Side-chain replacements in a minibinder against Treponema YjcQ

The target is the YjcQ protein of Treponema, or possibly one domain of it. Its site is an acidic surface formed by two strands, the loop between them and neighbouring loops. All structures and outcomes described here are computed predictions, and they may not reflect real binding.

Target sequence: MKNTAKNTIVCYNANMTKAFKTIYTLLNRLEKGLDYEDFDAEKEISPKALKITENRWNAYIKMLNDAGYITGVRIDDYINGEIDIDISEISLTLQGLQYLAENTMMVRMWNAFKTVKEVKDTIVP

Starting sequence of the 90-residue, three-helix binder: SLAEILATQAQVNKHAALLAQVKALQRQDDAKVIARLEAMGVGGPEMKKVAKEIMTKEEVKRAAMYKEMRDYYRAKRDKYKRKLRRLLAQ

Folding the sequences together gives this model.
């Protein structure tokens, strides 16, 4: 009972961390791409590049687009349930840049916390 | 060279246009399926579920063909975009 509940909490936190890290990585790569005329979205932020399933990637792109954090994305929903997303013209918006800046600090705080948690878990029997 | 850059840009534009045409063809096919669903009184969130049940074998085959064509033309467009980026970096 207690071990099952603790494992559930750990799994939930790990999933939130994975999603947050993936979204952060996506936005961060777009931001760094602002320095380069040769930014290749397919090589930098595709499902393969982010090491996630296409279904999860579709959800993230839709969420970021709906939130106004990215632009230049073409999303086509077909009646057979297929979703086609084209990111060749993707760019970061000002809102996305602001979100990224706020979450860069959060990522740094999370990494520091995670290191402390891992040391605590190793010491406590 | 300038000539090579312009030719590569033309290839990008060509394959982008072909991709857009395939998407337009699939949207036209979708409109026909939607019209049949509406005639059956089906709307809203159930449309995609029912669409999968009523699409003919020919319609399913064409949708798969459109996906293959979209994937091909997108890959070609992106190939020439990468070549263009290399030429501009020289």

Binder helices 1 and 2 surround the target's I79, while basic side chains on helix 3 line up against target carboxylates. Each variant is made from the running best, initially this design, and replacement positions always refer to the binder.

The first variant combines I to M at position 34, R to H at 70 and R to E at 82. I34 rests against target I79, R70 lies on target Y78 and pairs with E82 and D84, and R82 grazes target D40. The bottom line is far poorer predicted binding. No reliable complex emerges, perhaps because the short, mostly neutral histidine cannot replace arginine's salt bridges, although any of the replacements could contribute.

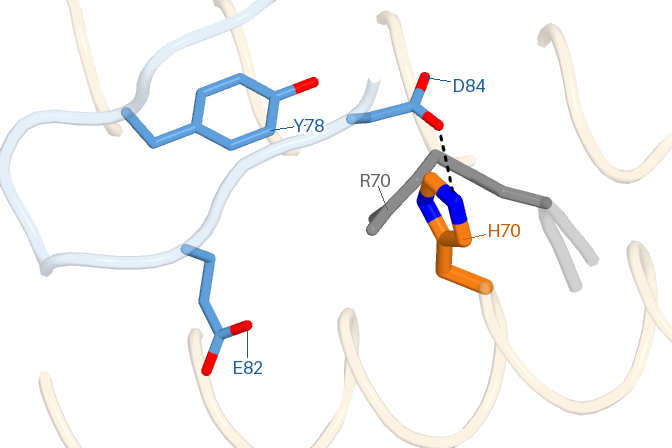
R to H at position 70 beside target Y78, E82 and D84, with the old side chain gray, the new one orange and target residues blue. These views use one predicted model apiece and draw its polar contacts as dashes; a bond that most other predictions lack is treated as absent in the text.

The next variant has R to Q at position 77, D to E at 78 and K to R at 81. R77 forms a salt bridge with target D86 and a hydrogen bond with S88, D78 brushes target S88, and K81 pairs with target E89. It would seem that these leave predicted affinity much lower. The binder's placement becomes uncertain, and position 77, the only one to change charge, is a plausible cause.

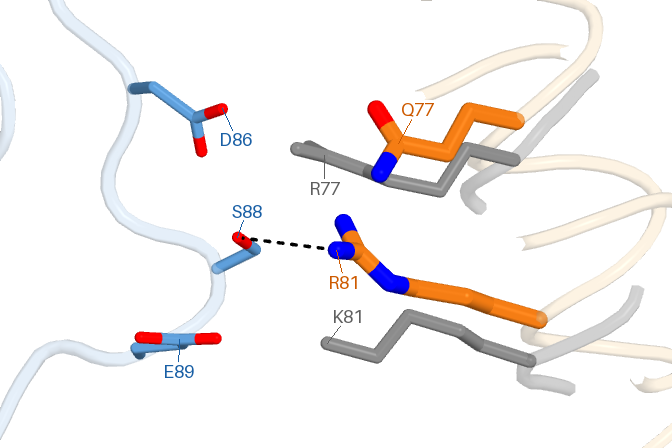
K to R at position 81 and R to Q at 77, with target D86, S88 and E89.

On helix 1, K to A at position 23, Q to V at 26 and R to W at 27 come together. K23 pairs with target D76 and D84, Q26 lies against target Y78, and R27 pairs with target D76. One would expect this variant to bind far more weakly than the running best. It has no dependable pose, possibly because target D76 loses its basic partners.

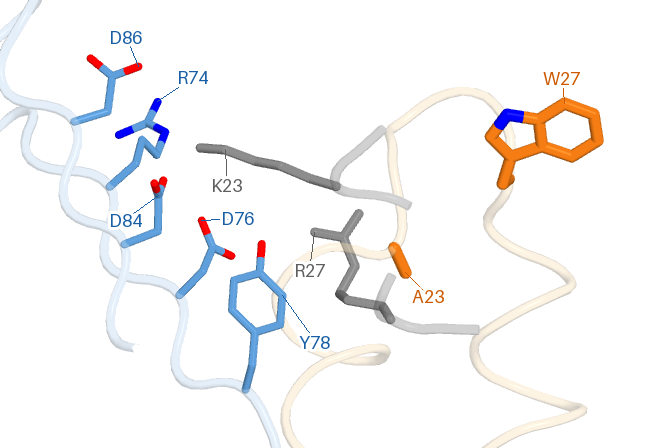
R to W at position 27 and K to A at 23, overlaid on the earlier pose, with target R74, D76, Y78, D84 and D86.

R to L at position 77 alone replaces the partner of target D86 and S88. Next to the running best, this variant is predicted to bind far worse. No clear interface is modelled, probably because leucine offers these polar residues neither charge nor hydrogen bonds.

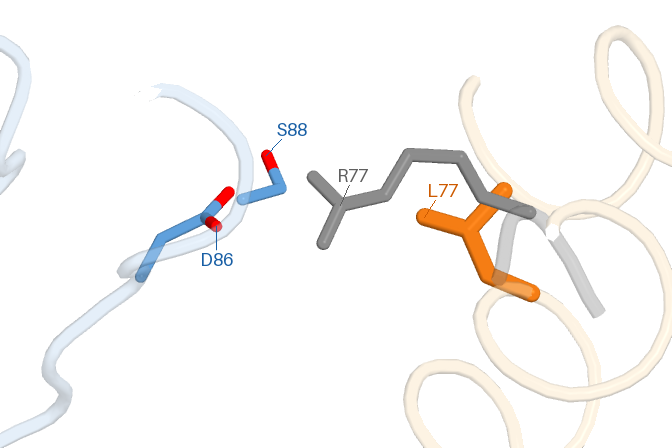
R to L at position 77, with target D86 and S88.

Another variant carries I to L at position 34, A to M at 51, R to M at 74 and R to E at 85. I34 and A51 flank target I79, R74 bridges target D84 and D86, and R85 pairs with target D40. Predicted recognition of the target is much poorer. With no trustworthy pose, crowding around target I79 and loss of charge attraction both remain possible explanations.

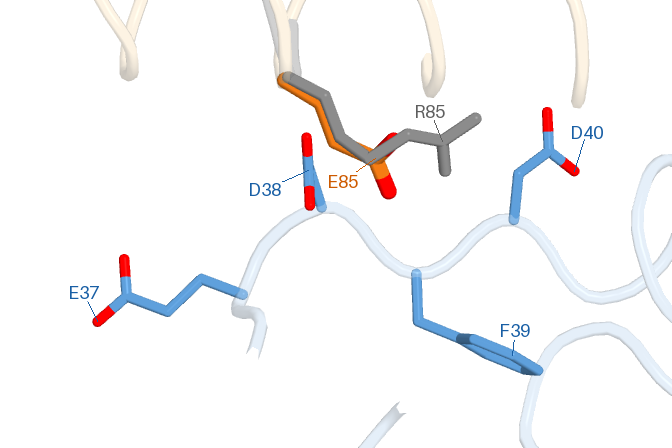
R to E at position 85, overlaid on the earlier pose, with target E37, D38, F39 and D40.

Next come L to K at position 19, D to L at 30, V to K at 33 and K to N at 81. L19 skims target D86, D30 hydrogen-bonds to the backbone of target I79, V33 touches that same isoleucine, and K81 pairs with target E89. The net prediction is far poorer binding. The complex is poorly defined; losing the backbone bond or placing a charge beside a hydrophobic side chain could be responsible.

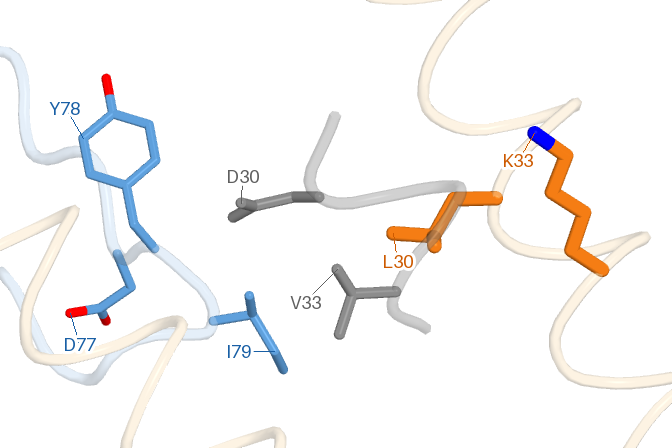
D to L at position 30 and V to K at 33, overlaid on the earlier pose, with target D77, Y78 and I79.

R to Y at position 74 exchanges the arginine that bridges target D84 and D86. This appears to leave computed affinity much lower. The binder finds no convincing placement, suggesting that a neutral ring cannot stand in for a cation between these carboxylates.

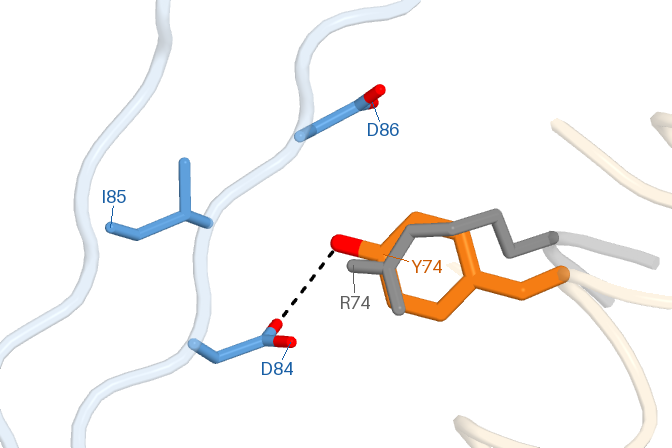
R to Y at position 74, with target D84, I85 and D86.

R to N at position 70 changes the side chain spanning target Y78, E82 and D84. One would expect much weaker binding than with the running best. The pose is again uncertain. Asparagine, like histidine earlier, probably lacks the reach and charge this position needs.

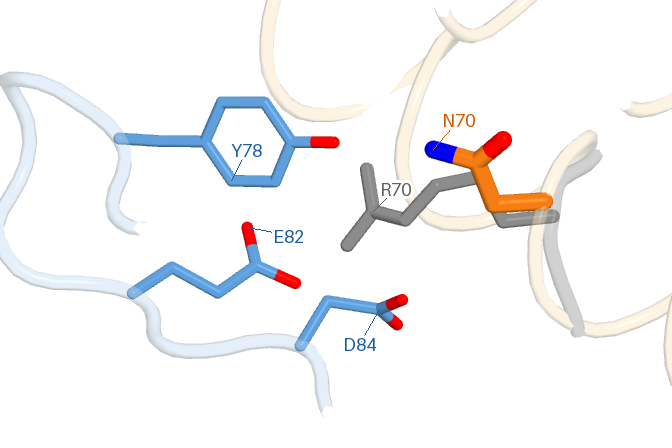
R to N at position 70, overlaid on the earlier pose, with target Y78, E82 and D84.

D to N at position 78 alters a residue in marginal contact with target S88. Next to the running best, this variant is predicted to bind better, and it is carried forward. N78 hydrogen-bonds to target E42, binder R82 gains a salt bridge with target D40, and binder K52 meets target N80. Binder K23, however, loses target D84 and approaches the like-charged target R74. Removing a negative charge facing an acidic surface plausibly relieves repulsion with little change in shape.

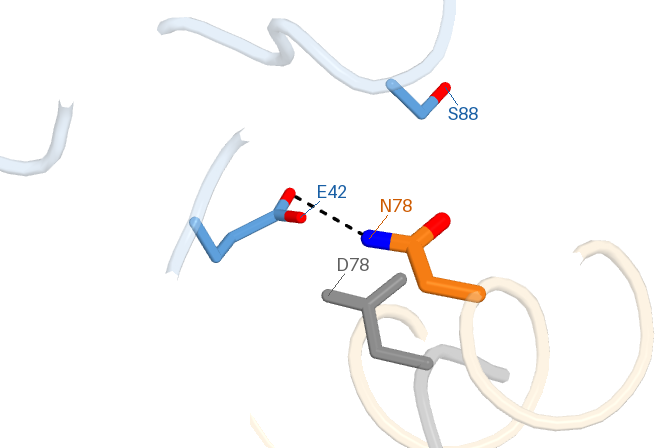
D to N at position 78, with target E42 and S88.

The following variant has L to Q at position 25, D to K at 71 and R to Y at 77. L25 has no lasting target contact, D71 sits near the like-charged target D84, and R77 engages target D86 and S88. Modelled recognition is better, and all three replacements enter the running best. Y77 gives up the salt bridge but rests on target S88 and hydrogen-bonds to E89, a bond leucine's side chain could not make. Binder K23 picks up target D86, and N78 bonds to target S88. Neither Q25 nor K71 makes steady contact, though reduced repulsion at 71 may contribute.

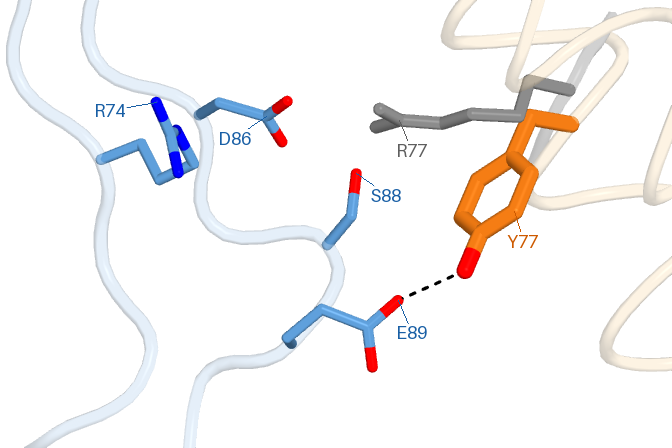
R to Y at position 77, with target R74, D86, S88 and E89.

Q to S at position 26, A to G at 51, K to F at 81 and R to L at 82 are then combined. The old residues contact, respectively, target Y78, I79, the S88–E89 segment, and D38 with D40. The bottom line is much poorer predicted binding. S26 and L82 keep their packing, but G51 scarcely reaches target I79, F81 disengages, and salt bridges to target D40, D76 and E89 disappear. Binder N78 also loses target S88, so the cost may be cumulative.

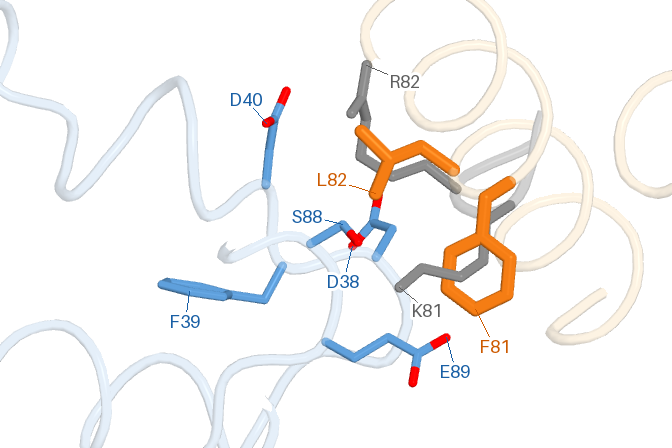
R to L at position 82 and K to F at 81, with target D38, F39, D40, S88 and E89.

E to A at position 68 concerns a residue without persistent target contact. It would seem to leave predicted affinity about where it was, and the running best is retained. Alanine makes no steady contact either, suggesting that removing a negative charge matters little away from the target's carboxylates.

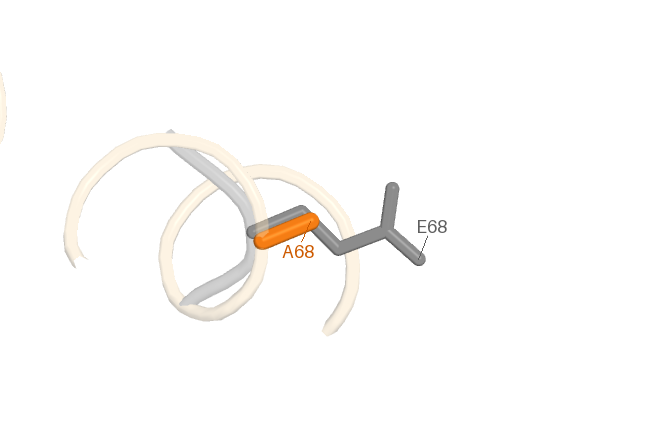
E to A at position 68, with no target residue close enough to draw.

Q to I at position 26, R to Y at 74 and R to N at 86 follow. Q26 touches target Y78, R74 bridges target D84 and D86, and R86 pairs with target D38. One would expect this variant to bind far more weakly. No reliable pose is found, and since tyrosine at 74 had that effect alone, it is the leading suspect.

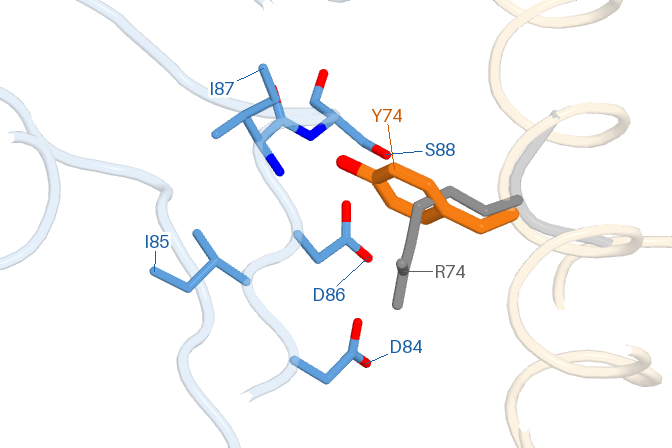
R to Y at position 74, overlaid on the earlier pose, with target D84, I85, D86, I87 and S88.

Q to F at position 26 replaces a neighbour of target Y78. Next to the running best, this variant is modelled to bind about equally well, and it is not kept. F26 still lies against the tyrosine, but binder R70 no longer does, and binder K23 loses its salt bridge with target D76. Any benefit from aromatic packing may be offset by these losses.

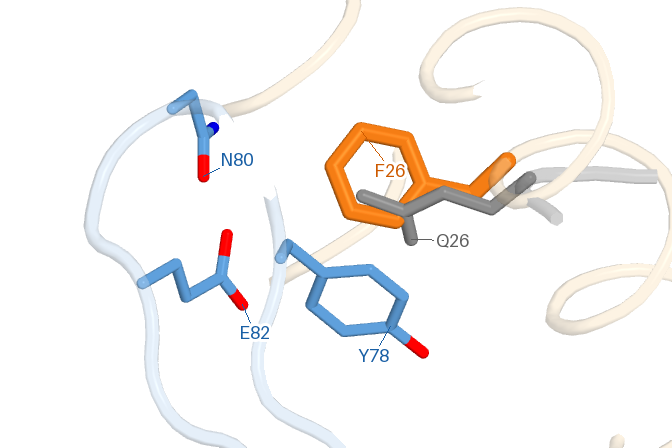
Q to F at position 26, with target Y78, N80 and E82.

A further variant joins A to R at position 17, R to H at 27, Y to R at 77 and N to D at 78. A17 has no steady target partner, R27 pairs with target D76, Y77 contacts target S88 and E89, and N78 bonds to target S88. Predicted recognition is poorer. H27 touches target Y78 and holds D76 by a hydrogen bond in place of the salt bridge. R77 regains target D86, D78 only grazes target S88, and R17 stays unengaged. The charge lost at 27 and the acid restored at 78 are the likely costs.

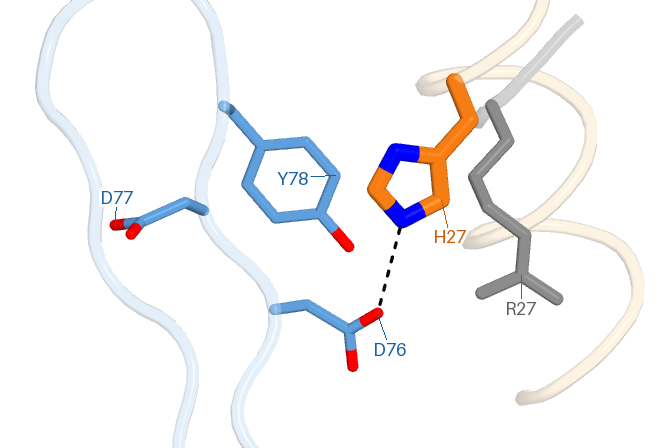
R to H at position 27, with target D76, D77 and Y78.

The next combination is K to Q at position 52, M to E at 69, Y to R at 77 and K to Q at 81. K52 brushes target N80 and G81, M69 makes no steady contact, and Y77 and K81 both engage target S88 and E89. The net prediction is improved binding, making this the running best. Q52 settles against target N80 and hydrogen-bonds to its backbone, while R77 recovers its bonds to target D86 and S88. E69 and Q81 have no stable partners, and binder K23 and N78 release target D86 and S88, respectively. The gains at 52 and 77 may outweigh these losses, though neither is isolated.

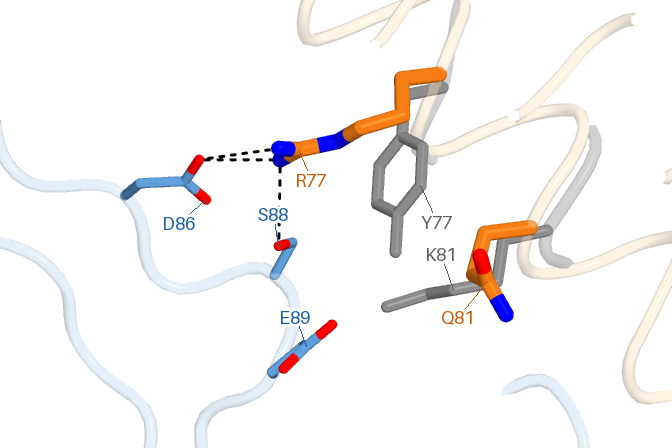
Y to R at position 77 and K to Q at 81, with target D86, S88 and E89.

R to M at position 27 replaces a salt-bridge partner of target D76. This seems to leave computed affinity far lower, and the running best stands. M27 merely brushes target Y78, and binder R82 loses its packing against target D38. Together with the histidine variant, this suggests that position 27 needs a positive charge as well as length.

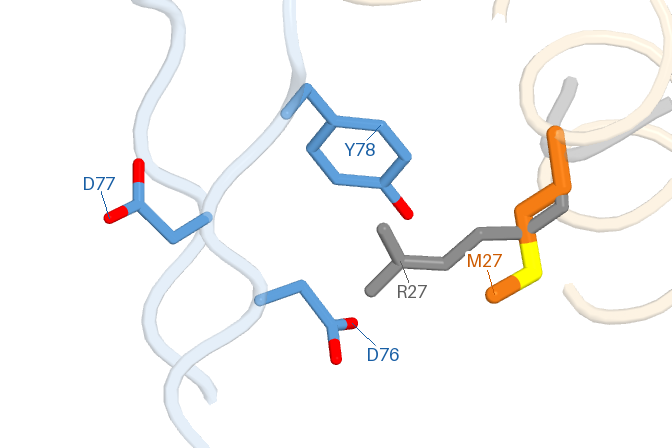
R to M at position 27, with target D76, D77 and Y78.

The best design overall is predicted to bind far better than the start, with a confidently modelled interface. It carries L to Q at position 25, K to Q at 52, M to E at 69, D to K at 71, D to N at 78 and K to Q at 81, with arginine restored at 77.

Final sequence: SLAEILATQAQVNKHAALLAQVKAQQRQDDAKVIARLEAMGVGGPEMKKVAQEIMTKEEVKRAAMYKEERKYYRAKRNKYQRKLRRLLAQ

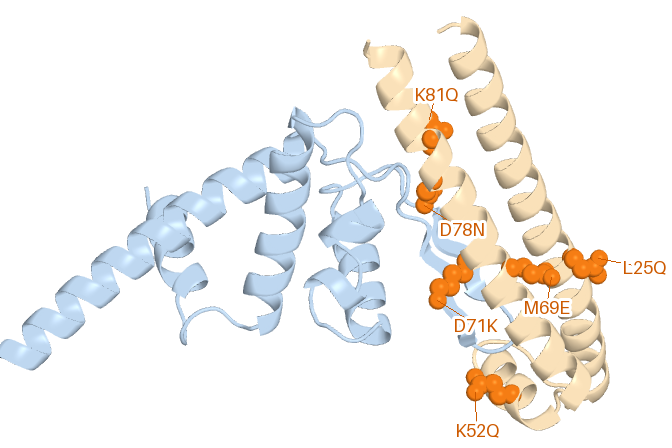
The final complex, with the target pale blue, the binder pale orange and side chains that differ from the start as orange spheres.

The predictions favor a binder that meets this target's carboxylates with long, positively charged side chains. Single replacements support R27 against target D76, R70 against target E82 and D84, and R74 against target D84 and D86. Position 77 appears to need both reach and polar bonding: arginine serves, tyrosine is accommodated in one combination, and leucine is strongly disfavored. Around target I79, the favored designs retain binder V33, I34, L37 and a small A51, along with the backbone hydrogen bond made by D30, although these positions are varied only in groups.

At the edges, the predictions favor asparagine over aspartate at 78 and, less certainly, glutamine at 52 and lysine at 71. Position 26 tolerates phenylalanine, and 81 can do without its charge. What they chiefly advise against is leaving acidic side chains facing the target's carboxylates, or exchanging the central arginines for residues that cannot replace their polar contacts.